User: The target is an autoinducer binding domain-containing protein from Pseudomonas lurida.

Target sequence: MFESFQLGSAELGYEYCSVLLLRTDTPSATPLFSKSSFPDIWNQHFKQNYDYQNNPIVSHCQASALHMLWSWSLFNPLPKLWEDLCRFGLQHGFSQAVHDPHGLTGILCFARKVPGHPSRGLL

Starting minibinder: MEIIVRVRDSKGNDYIVFKVNDKPDRLIAFVIQLPKKFPNSPGIFYLDVSKDTTEEELIKLVKEKLEELQ

Folding the sequences together gives this model.
Amino acid sequence: MFESFQLGSAELGYEYCSVLLLRTDTPSATPLFSKSSFPDIWNQHFKQNYDYQNNPIVSHCQASALHMLWSWSLFNPLPKLWEDLCRFGLQHGFSQAVHDPHGLTGILCFARKVPGHPSRGLL
Amino acid sequence: MEIIVRVRDSKGNDYIVFKVNDKPDRLIAFVIQLPKKFPNSPGIFYLDVSKDTTEEELIKLVKEKLEELQ
């Protein structure tokens, strides 16, 4: 159940989480899998205004296996997305990529309502 | 498509297992390591599964694969 992932996210100190599975060896507007506990109003806004092909989180995760804290500089290619994250109070997050050399990329996102990243020497 | 199970390996790492279609006619178990204290080596792998694969069978297959990879 996705609830098990949500529980793990809460244990890390993040109220919101998502998982995304993309096929990176073929252009696609639609992920193989997407699940999110982010607010429904945010998910609706994102679906209406953005896609995954131009998403700075996706681009950065495809290039690196390291976790990355969200910041305005990460979102330079699409600054409106960063502005929207901030307006919705969702800017306090990080992403972690999971790479498969056969052309699949998993992307985990975690976000919290307040600044800071609890108990994270590696974040 | 759903997150099916949470699996723990012999070293205490937690994983979330998703049953997803890689193609319309191919079903896989997609396995992602949960970040915890040191989420710096994410584990990802796939197992071919069937619609008839039970939750208990899936847990067993994933645990066996995790032991093999370690």

Reply: All structures and effects on binding here are computed, drawn from a model's judgment of the interface rather than from measurement.

User: Do K37→N and P39→L in the binder weaken or strengthen binding?

Reply: Neither; predicted binding is steady. N37 rests against target L122, which K37 only grazed. L39 reaches target L123 and, like binder F38, gains a backbone hydrogen bond to target H67. These extra loop contacts bring no clear benefit, so the starting sequence remains the working design.

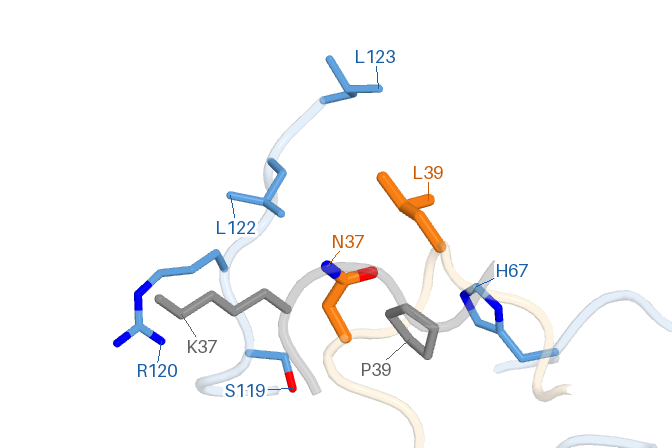
P39→L and K37→N near target H67, R120, L122 and L123, with the old binder overlaid on the new pose, old side chains gray, new ones orange and target residues blue. Throughout, dashed lines are the polar contacts of just the one model drawn; the description keeps to bonds found in a majority of the models.

User: Is binding enhanced by the mutant with F30→L, P39→L and Y46→T?

Reply: Yes, it is predicted to be enhanced. L30 keeps the contact with target L21 and adds F33, while L39 lies against target G121. T46 gives up the tyrosine's contact with target D100. Leucine may fit the hydrophobic surface better at position 30, but no replacement is tested alone. All three enter the working design.

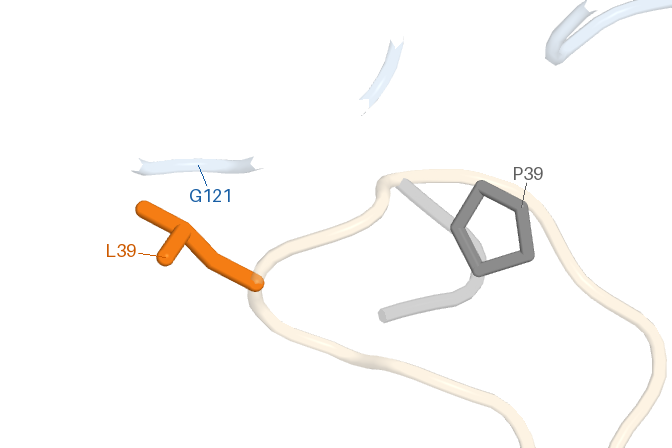
P39→L beside target G121, with the old binder overlaid on the new pose.

User: Suppose I4→A, R6→H and F38→M were present. Would this be a poorer binder?

Reply: No, about as good as before in the prediction. A4 still touches target M1, and H6 joins it there. M38 trades faint contacts with target L12 and F94 for one with L123. Position 4 apparently does not need a large side chain. The working design stays.

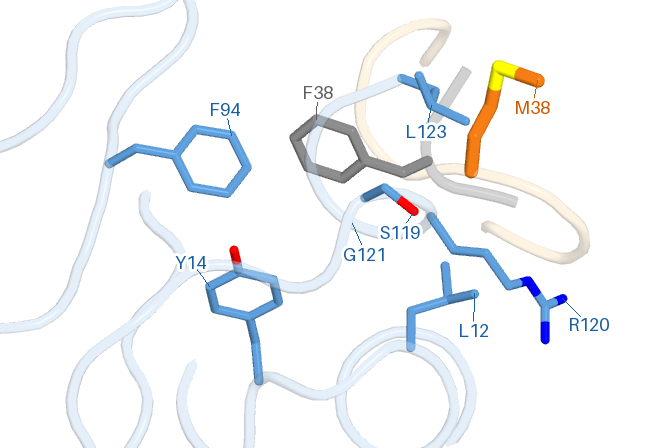
F38→M among target L12, Y14, F94 and L123.

User: Do D22→L and I28→L weaken or strengthen binding?

Reply: They greatly weaken predicted binding, and the model cannot place the mutant reliably. Binder D22 formed a salt bridge with target R23, which leucine cannot make, whereas I28 only brushed target L21 and L104. The lost charge pair is the likelier cause, though the replacements are not separated. Neither is kept.

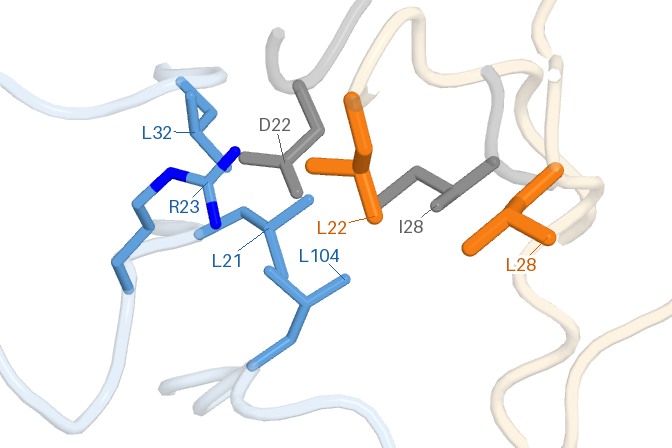
D22→L and I28→L near target L21, R23, L32 and L104.

User: Is binding enhanced by D22→V, K36→V and P42→L?

Reply: No, it is expected to diminish, and the pose becomes uncertain. In the binder's loop, K36 had little contact and P42 none that persisted. Valine at 22 again removes the partner of target R23, a plausible reason to lose ground. The working design is unchanged.

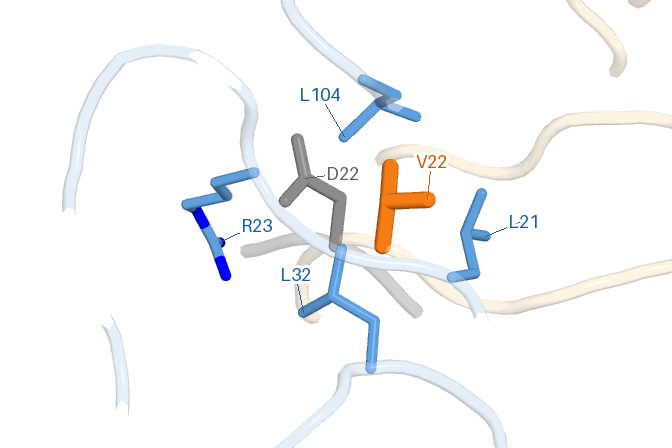
D22→V near target L21, R23, L32 and L104.

User: Suppose V20→N and K36→L were present. Would binding be poorer?

Reply: Yes, the prediction is poorer. N20, on the second strand, swaps valine's hydrophobic contact with target L32 for a hydrogen bond to its backbone. L36 settles against target F5, G8, S9 and F110, but the binder shifts, losing the bridge from D22 to target R23 and the contact from L30 to target L21. The new contacts seem not to repay those losses, and both replacements are dropped.

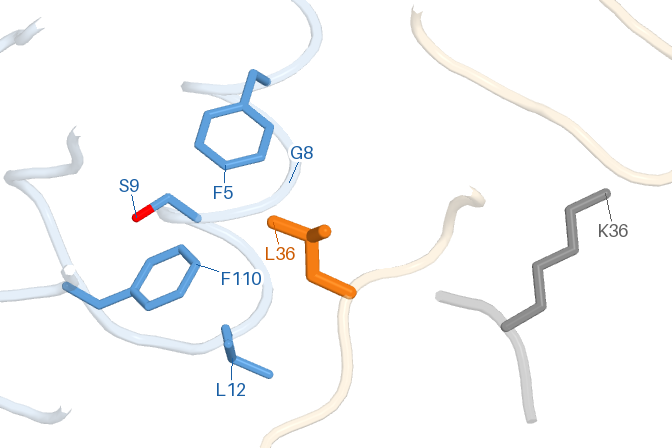
K36→L by target F5, G8, S9 and F110, with the old binder overlaid on the new pose.

User: Do D22→E, P35→F and F38→L weaken or strengthen binding?

Reply: They weaken it sharply in the model, leaving no dependable pose. Glutamate retains the charge facing target R23 but is longer, which may spoil the geometry. Binder P35 sat against target F5 and G8, where phenylalanine may be too bulky, while F38 made only light contact. The blame cannot be divided, and nothing is kept.

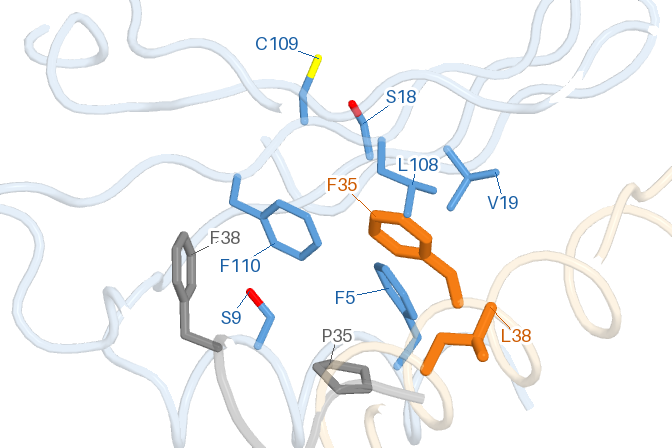
P35→F and F38→L near target F5, S9, V19, L108 and F110, with the mutant overlaid on the earlier pose.

User: Is binding enhanced by I28→A, P35→H and L39→K?

Reply: No, predicted binding is greatly diminished, with no trustworthy placement. Histidine puts another large ring at position 35, next to the target helix bearing F5 and G8. Lysine brings a charge where L39 met target G121, and alanine shortens a side chain near target L21 and L104. Any could contribute, so the working design stands.

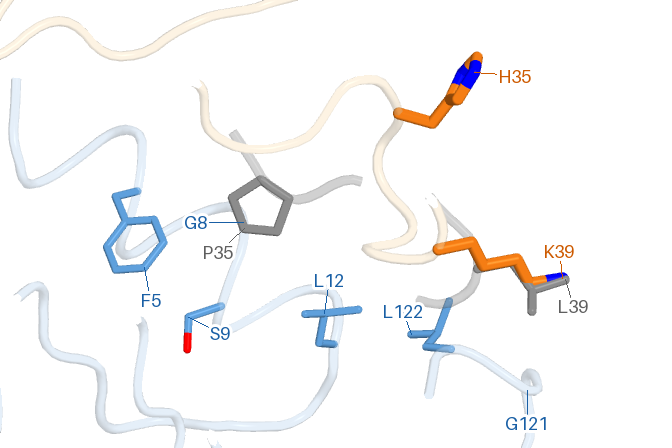
L39→K and P35→H near target F5, G8, L12 and G121.

User: Suppose I4→R and K36→R were present. Would this be a poorer binder?

Reply: No, it is modelled as about equally good. R4 touches target M1 just as isoleucine and alanine did, suggesting a tolerant position. R36 preserves lysine's charge and its glancing contact with target L12. Neither is adopted.

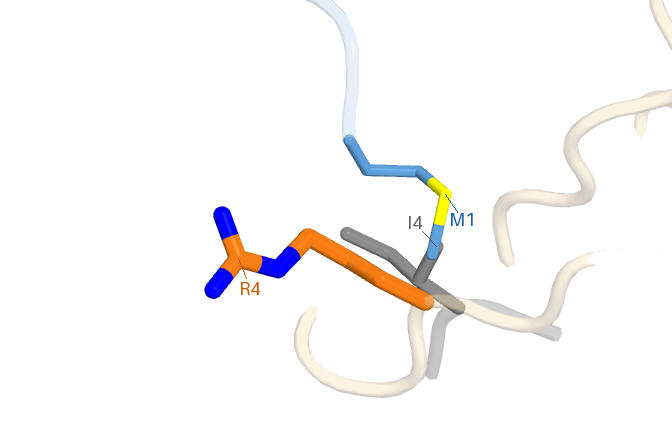
I4→R beside target M1.

User: Do R26→I and I32→M weaken or strengthen binding?

Reply: They are predicted to weaken it, and the binder's position becomes unclear. Both lie on the third strand. R26 leaned on target H102, though near the like charge of target R23, and I32 met target F5 and V19. Removing possible repulsion is not enough; perhaps arginine's reach or isoleucine's shape matters more. Both original residues stay.

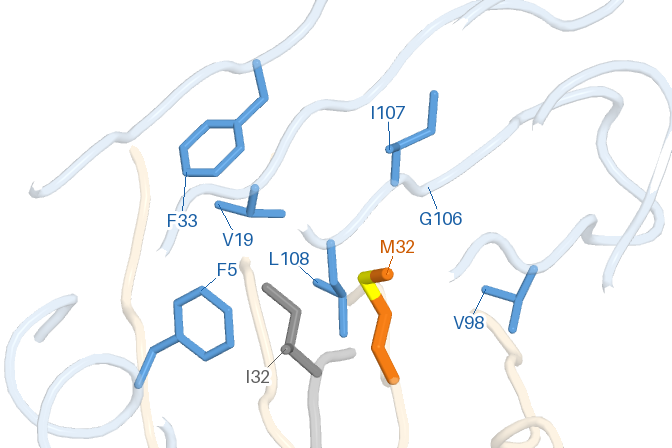
I32→M among target F5, V19, F33, V98 and L108.

User: Is binding enhanced by V20→W, L39→F and T46→K?

Reply: No, it falls steeply in the prediction, which settles on no convincing pose. Binder V20 fitted against target L32 and F33, and tryptophan may overfill that spot. F39 adds bulk by target G121, and K46 adds charge near target L21 and L104. The cause is unresolved, and all are discarded.

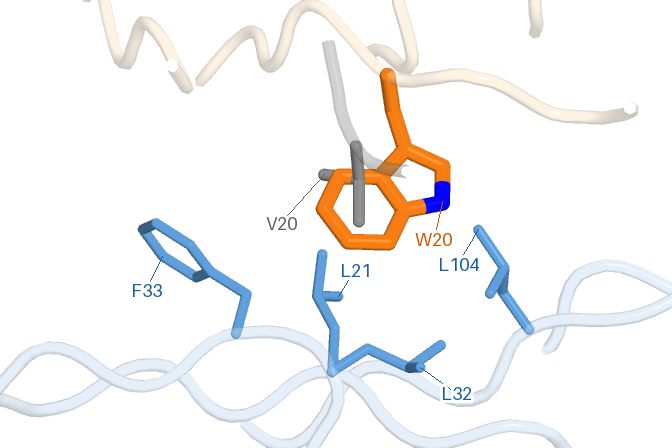
V20→W near target L21, L32, F33 and L104.

User: Suppose K36→W, F38→D and D48→E were present. Would binding be poorer?

Reply: Yes, it is computed to be poorer. W36 reaches target F94, Q96, L108 and F110, D38 loses touch with the target, and E48 still just brushes target H102. The binder shifts, pulling L30 off target L21 and F33. As with leucine, a hydrophobic residue at 36 gains contacts in a mutant that fares worse overall. None carries forward.

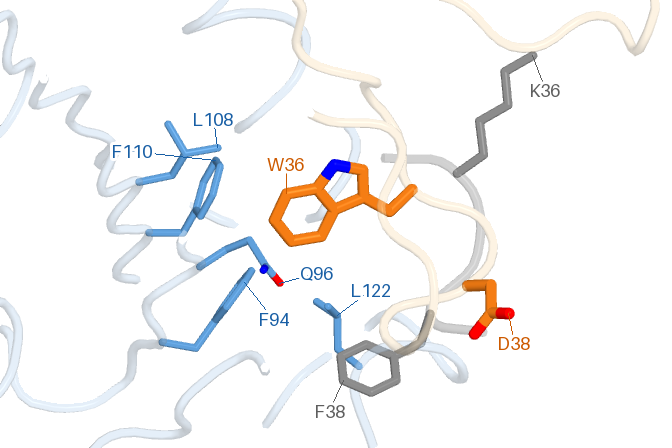
K36→W and F38→D near target F94, Q96, L108 and F110, with the old binder overlaid on the new pose.

User: Do V20→R and L34→F weaken or strengthen binding?

Reply: They weaken predicted binding severely, and no reliable complex emerges. Arginine brings a long, charged side chain to the hydrophobic site at target L32 and F33. Phenylalanine may crowd the helix where binder L34 met target S4 and F5. Either could be responsible, and neither is kept.

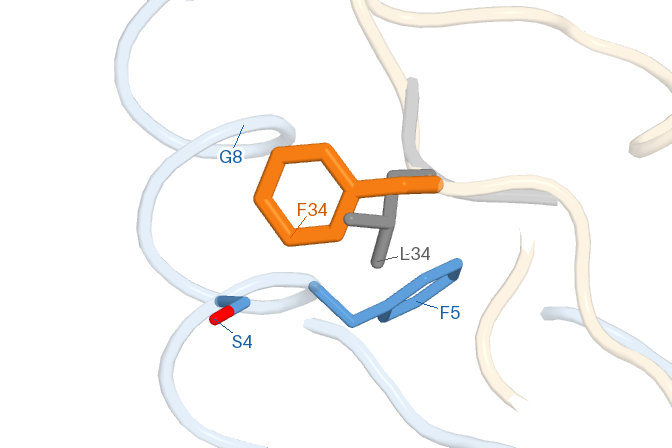
L34→F near target S4, F5 and G8, with the mutant overlaid on the earlier pose.

User: Is binding enhanced by L27→A and K51→P?

Reply: Yes, the model favors this mutant, although neither position holds a lasting target contact before or after. The pose shifts: binder E2, I4 and I16 gain contacts with target F33, F2 and S4 respectively, while binder L30 leaves target L21 and F33. The contacts do not explain the gain, which may come through the binder's own shape. Both replacements join the working design.

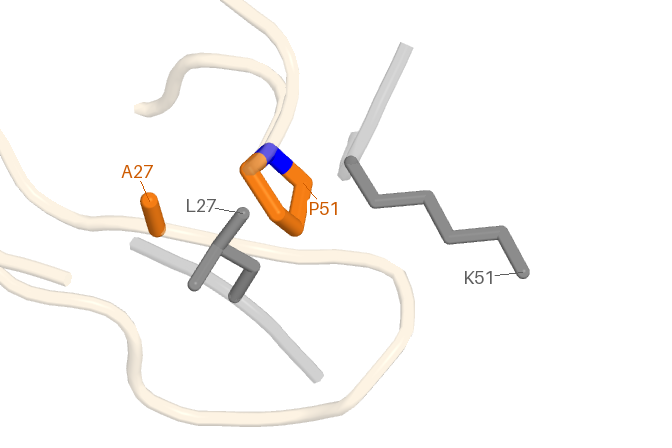
L27→A and K51→P, with no target residue close enough to draw.

User: Suppose N21→I, P35→S and K37→N were present. Would this be a poorer binder?

Reply: No, a better one, by prediction. The new side chains touch only lightly: I21 at target L32, S35 at L12 and S119, and N37 at S119 through G121. Nearby, however, binder K36 gains a backbone hydrogen bond with target G121, and binder F38 settles onto target F94 and Q96. Losing proline may let the loop adjust, though no single replacement can claim the credit. All three are carried forward.

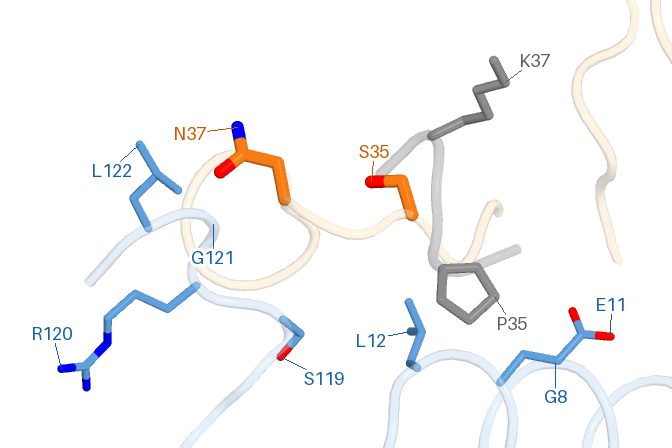
P35→S and K37→N near target L12, S119, R120 and G121.

User: Do F18→G, I21→N and I32→V weaken or strengthen binding?

Reply: They weaken it greatly in the model. Binder F18 filled a hydrophobic patch made of target F2, F5, V19 and F33, and glycine loses all of it. N21 still skims target L32, and V32 keeps isoleucine's contacts with target F5 and L108. The missing ring is therefore the likeliest cause. The working design stays.

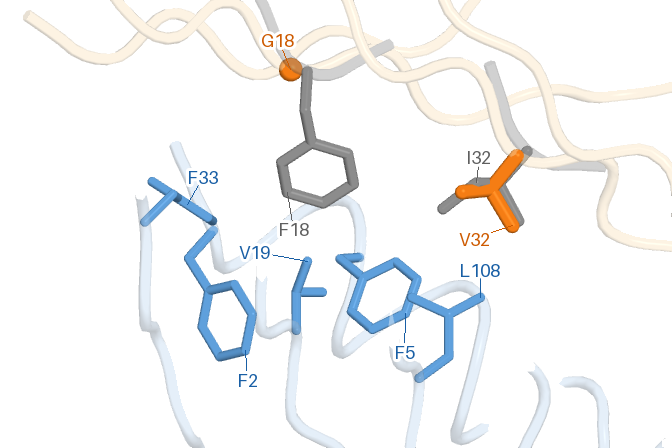
F18→G and I32→V among target F2, F5, V19, F33 and L108.

User: Is binding enhanced by E2→D and V31→T?

Reply: Yes, predicted binding improves. D2 stays against target F33 but loses glutamate's salt bridge with target K35, and position 31 remains out of contact. Elsewhere, binder D22 adds a backbone hydrogen bond to target R23, while binder T46 leaves target D100. The new bond may help, but the contacts give no clear explanation. Both replacements enter the working design.

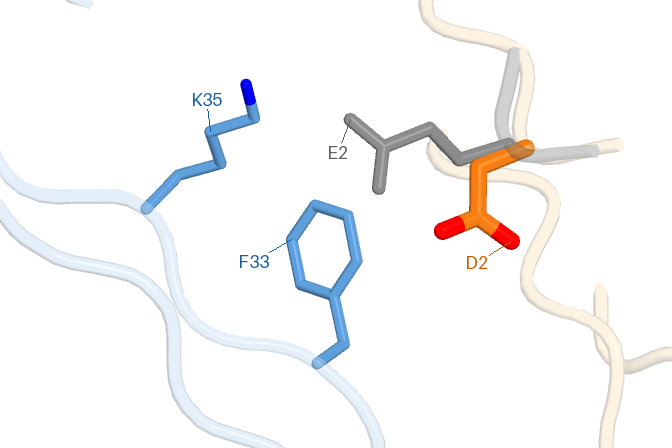
E2→D beside target F33 and K35.

User: Suppose V5→T, D22→S and N40→G were present. Would binding be poorer?

Reply: Yes, much poorer in the prediction. S22 keeps the backbone hydrogen bond to target R23 but loses the salt bridge and the contacts with target L32 and L104. G40 loses asparagine's hydrogen bond to the backbone of target R120, and T5 drops a faint contact with target M1. The lost polar links at 22 and 40 probably matter most. None is retained.

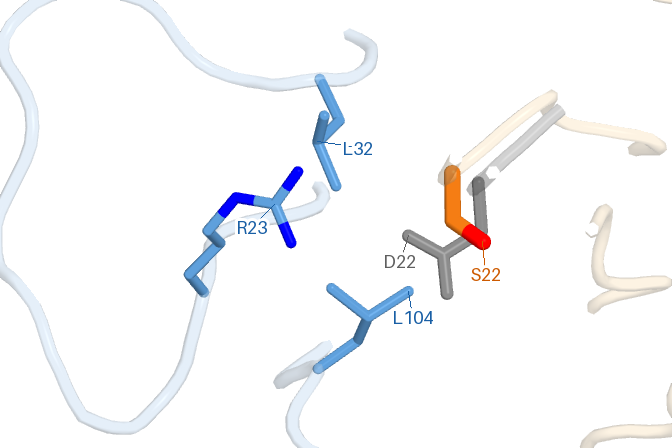
D22→S near target R23, L32 and L104.

User: Do R26→D, S35→H and I44→A weaken or strengthen binding?

Reply: They are expected to weaken it heavily, and the pose is no longer dependable. Binder R26 now pairs with target D100 in a salt bridge, so aspartate would put like charges together. Histidine again adds bulk at 35, and alanine shortens the side chain that covered target V98. Each is a plausible liability, and all are rejected.

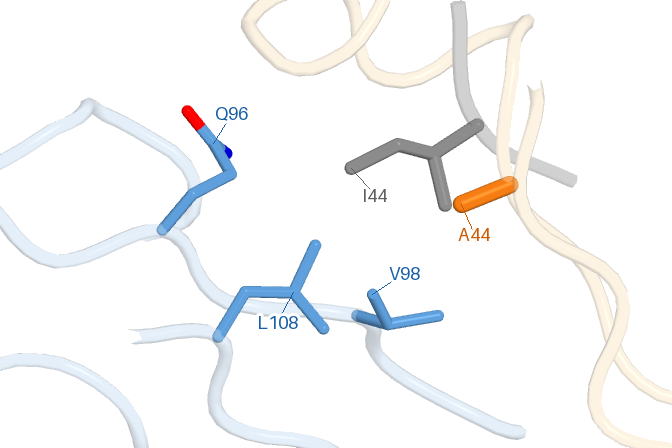
I44→A near target Q96, V98 and L108.

User: Which design is best overall, and what does this target want from a binder?

Reply: The best is the working design carrying E2→D, N21→I, L27→A, F30→L, V31→T, P35→S, K37→N, P39→L, Y46→T and K51→P. It is predicted to bind far better than the start, with a confidently modelled interface.

Final sequence: MDIIVRVRDSKGNDYIVFKVIDKPDRAIALTIQLSKNFLNSPGIFTLDVSPDTTEEELIKLVKEKLEELQ

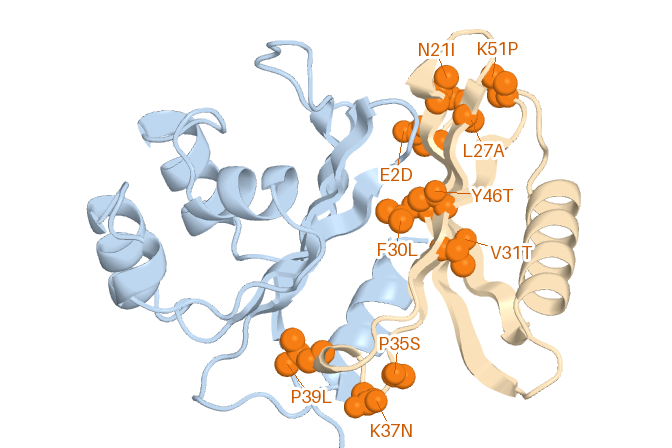
The whole final complex, with the target pale blue, the binder pale orange and side chains that differ from the start as orange spheres.

The predictions favor a hydrophobic strand face with closely fitted side chains. Binder F18 supplies an aromatic ring for target F2, F5, V19 and F33, and compact V20 meets target L21, L32 and F33. Aliphatic I32 and L34 cover target F5 and its surroundings, while L30 and I44 cover target V98.

Beside that face, they favor complementary charges: aspartate at binder position 22 for target R23, and arginine at 26 for target D100. Every mutant replacing either fares worse, even with glutamate at 22, although all carry other replacements too.

In the binder's loop, they favor a small residue at 35, a basic one at 36, F38 against target F94, Q96 and F110, and L39 against target H67, L69 and F94. Hydrogen bonds from binder K36, F38, L39 and N40 tie this loop to the backbone of target S119 through G121.

Position 4 appears forgiving. The predictions argue against stripping the ring from 18, placing bulky or polar side chains at 20, putting large rings at 34 or 35, and adding hydrophobic contacts at 36 at the expense of the rest of the interface.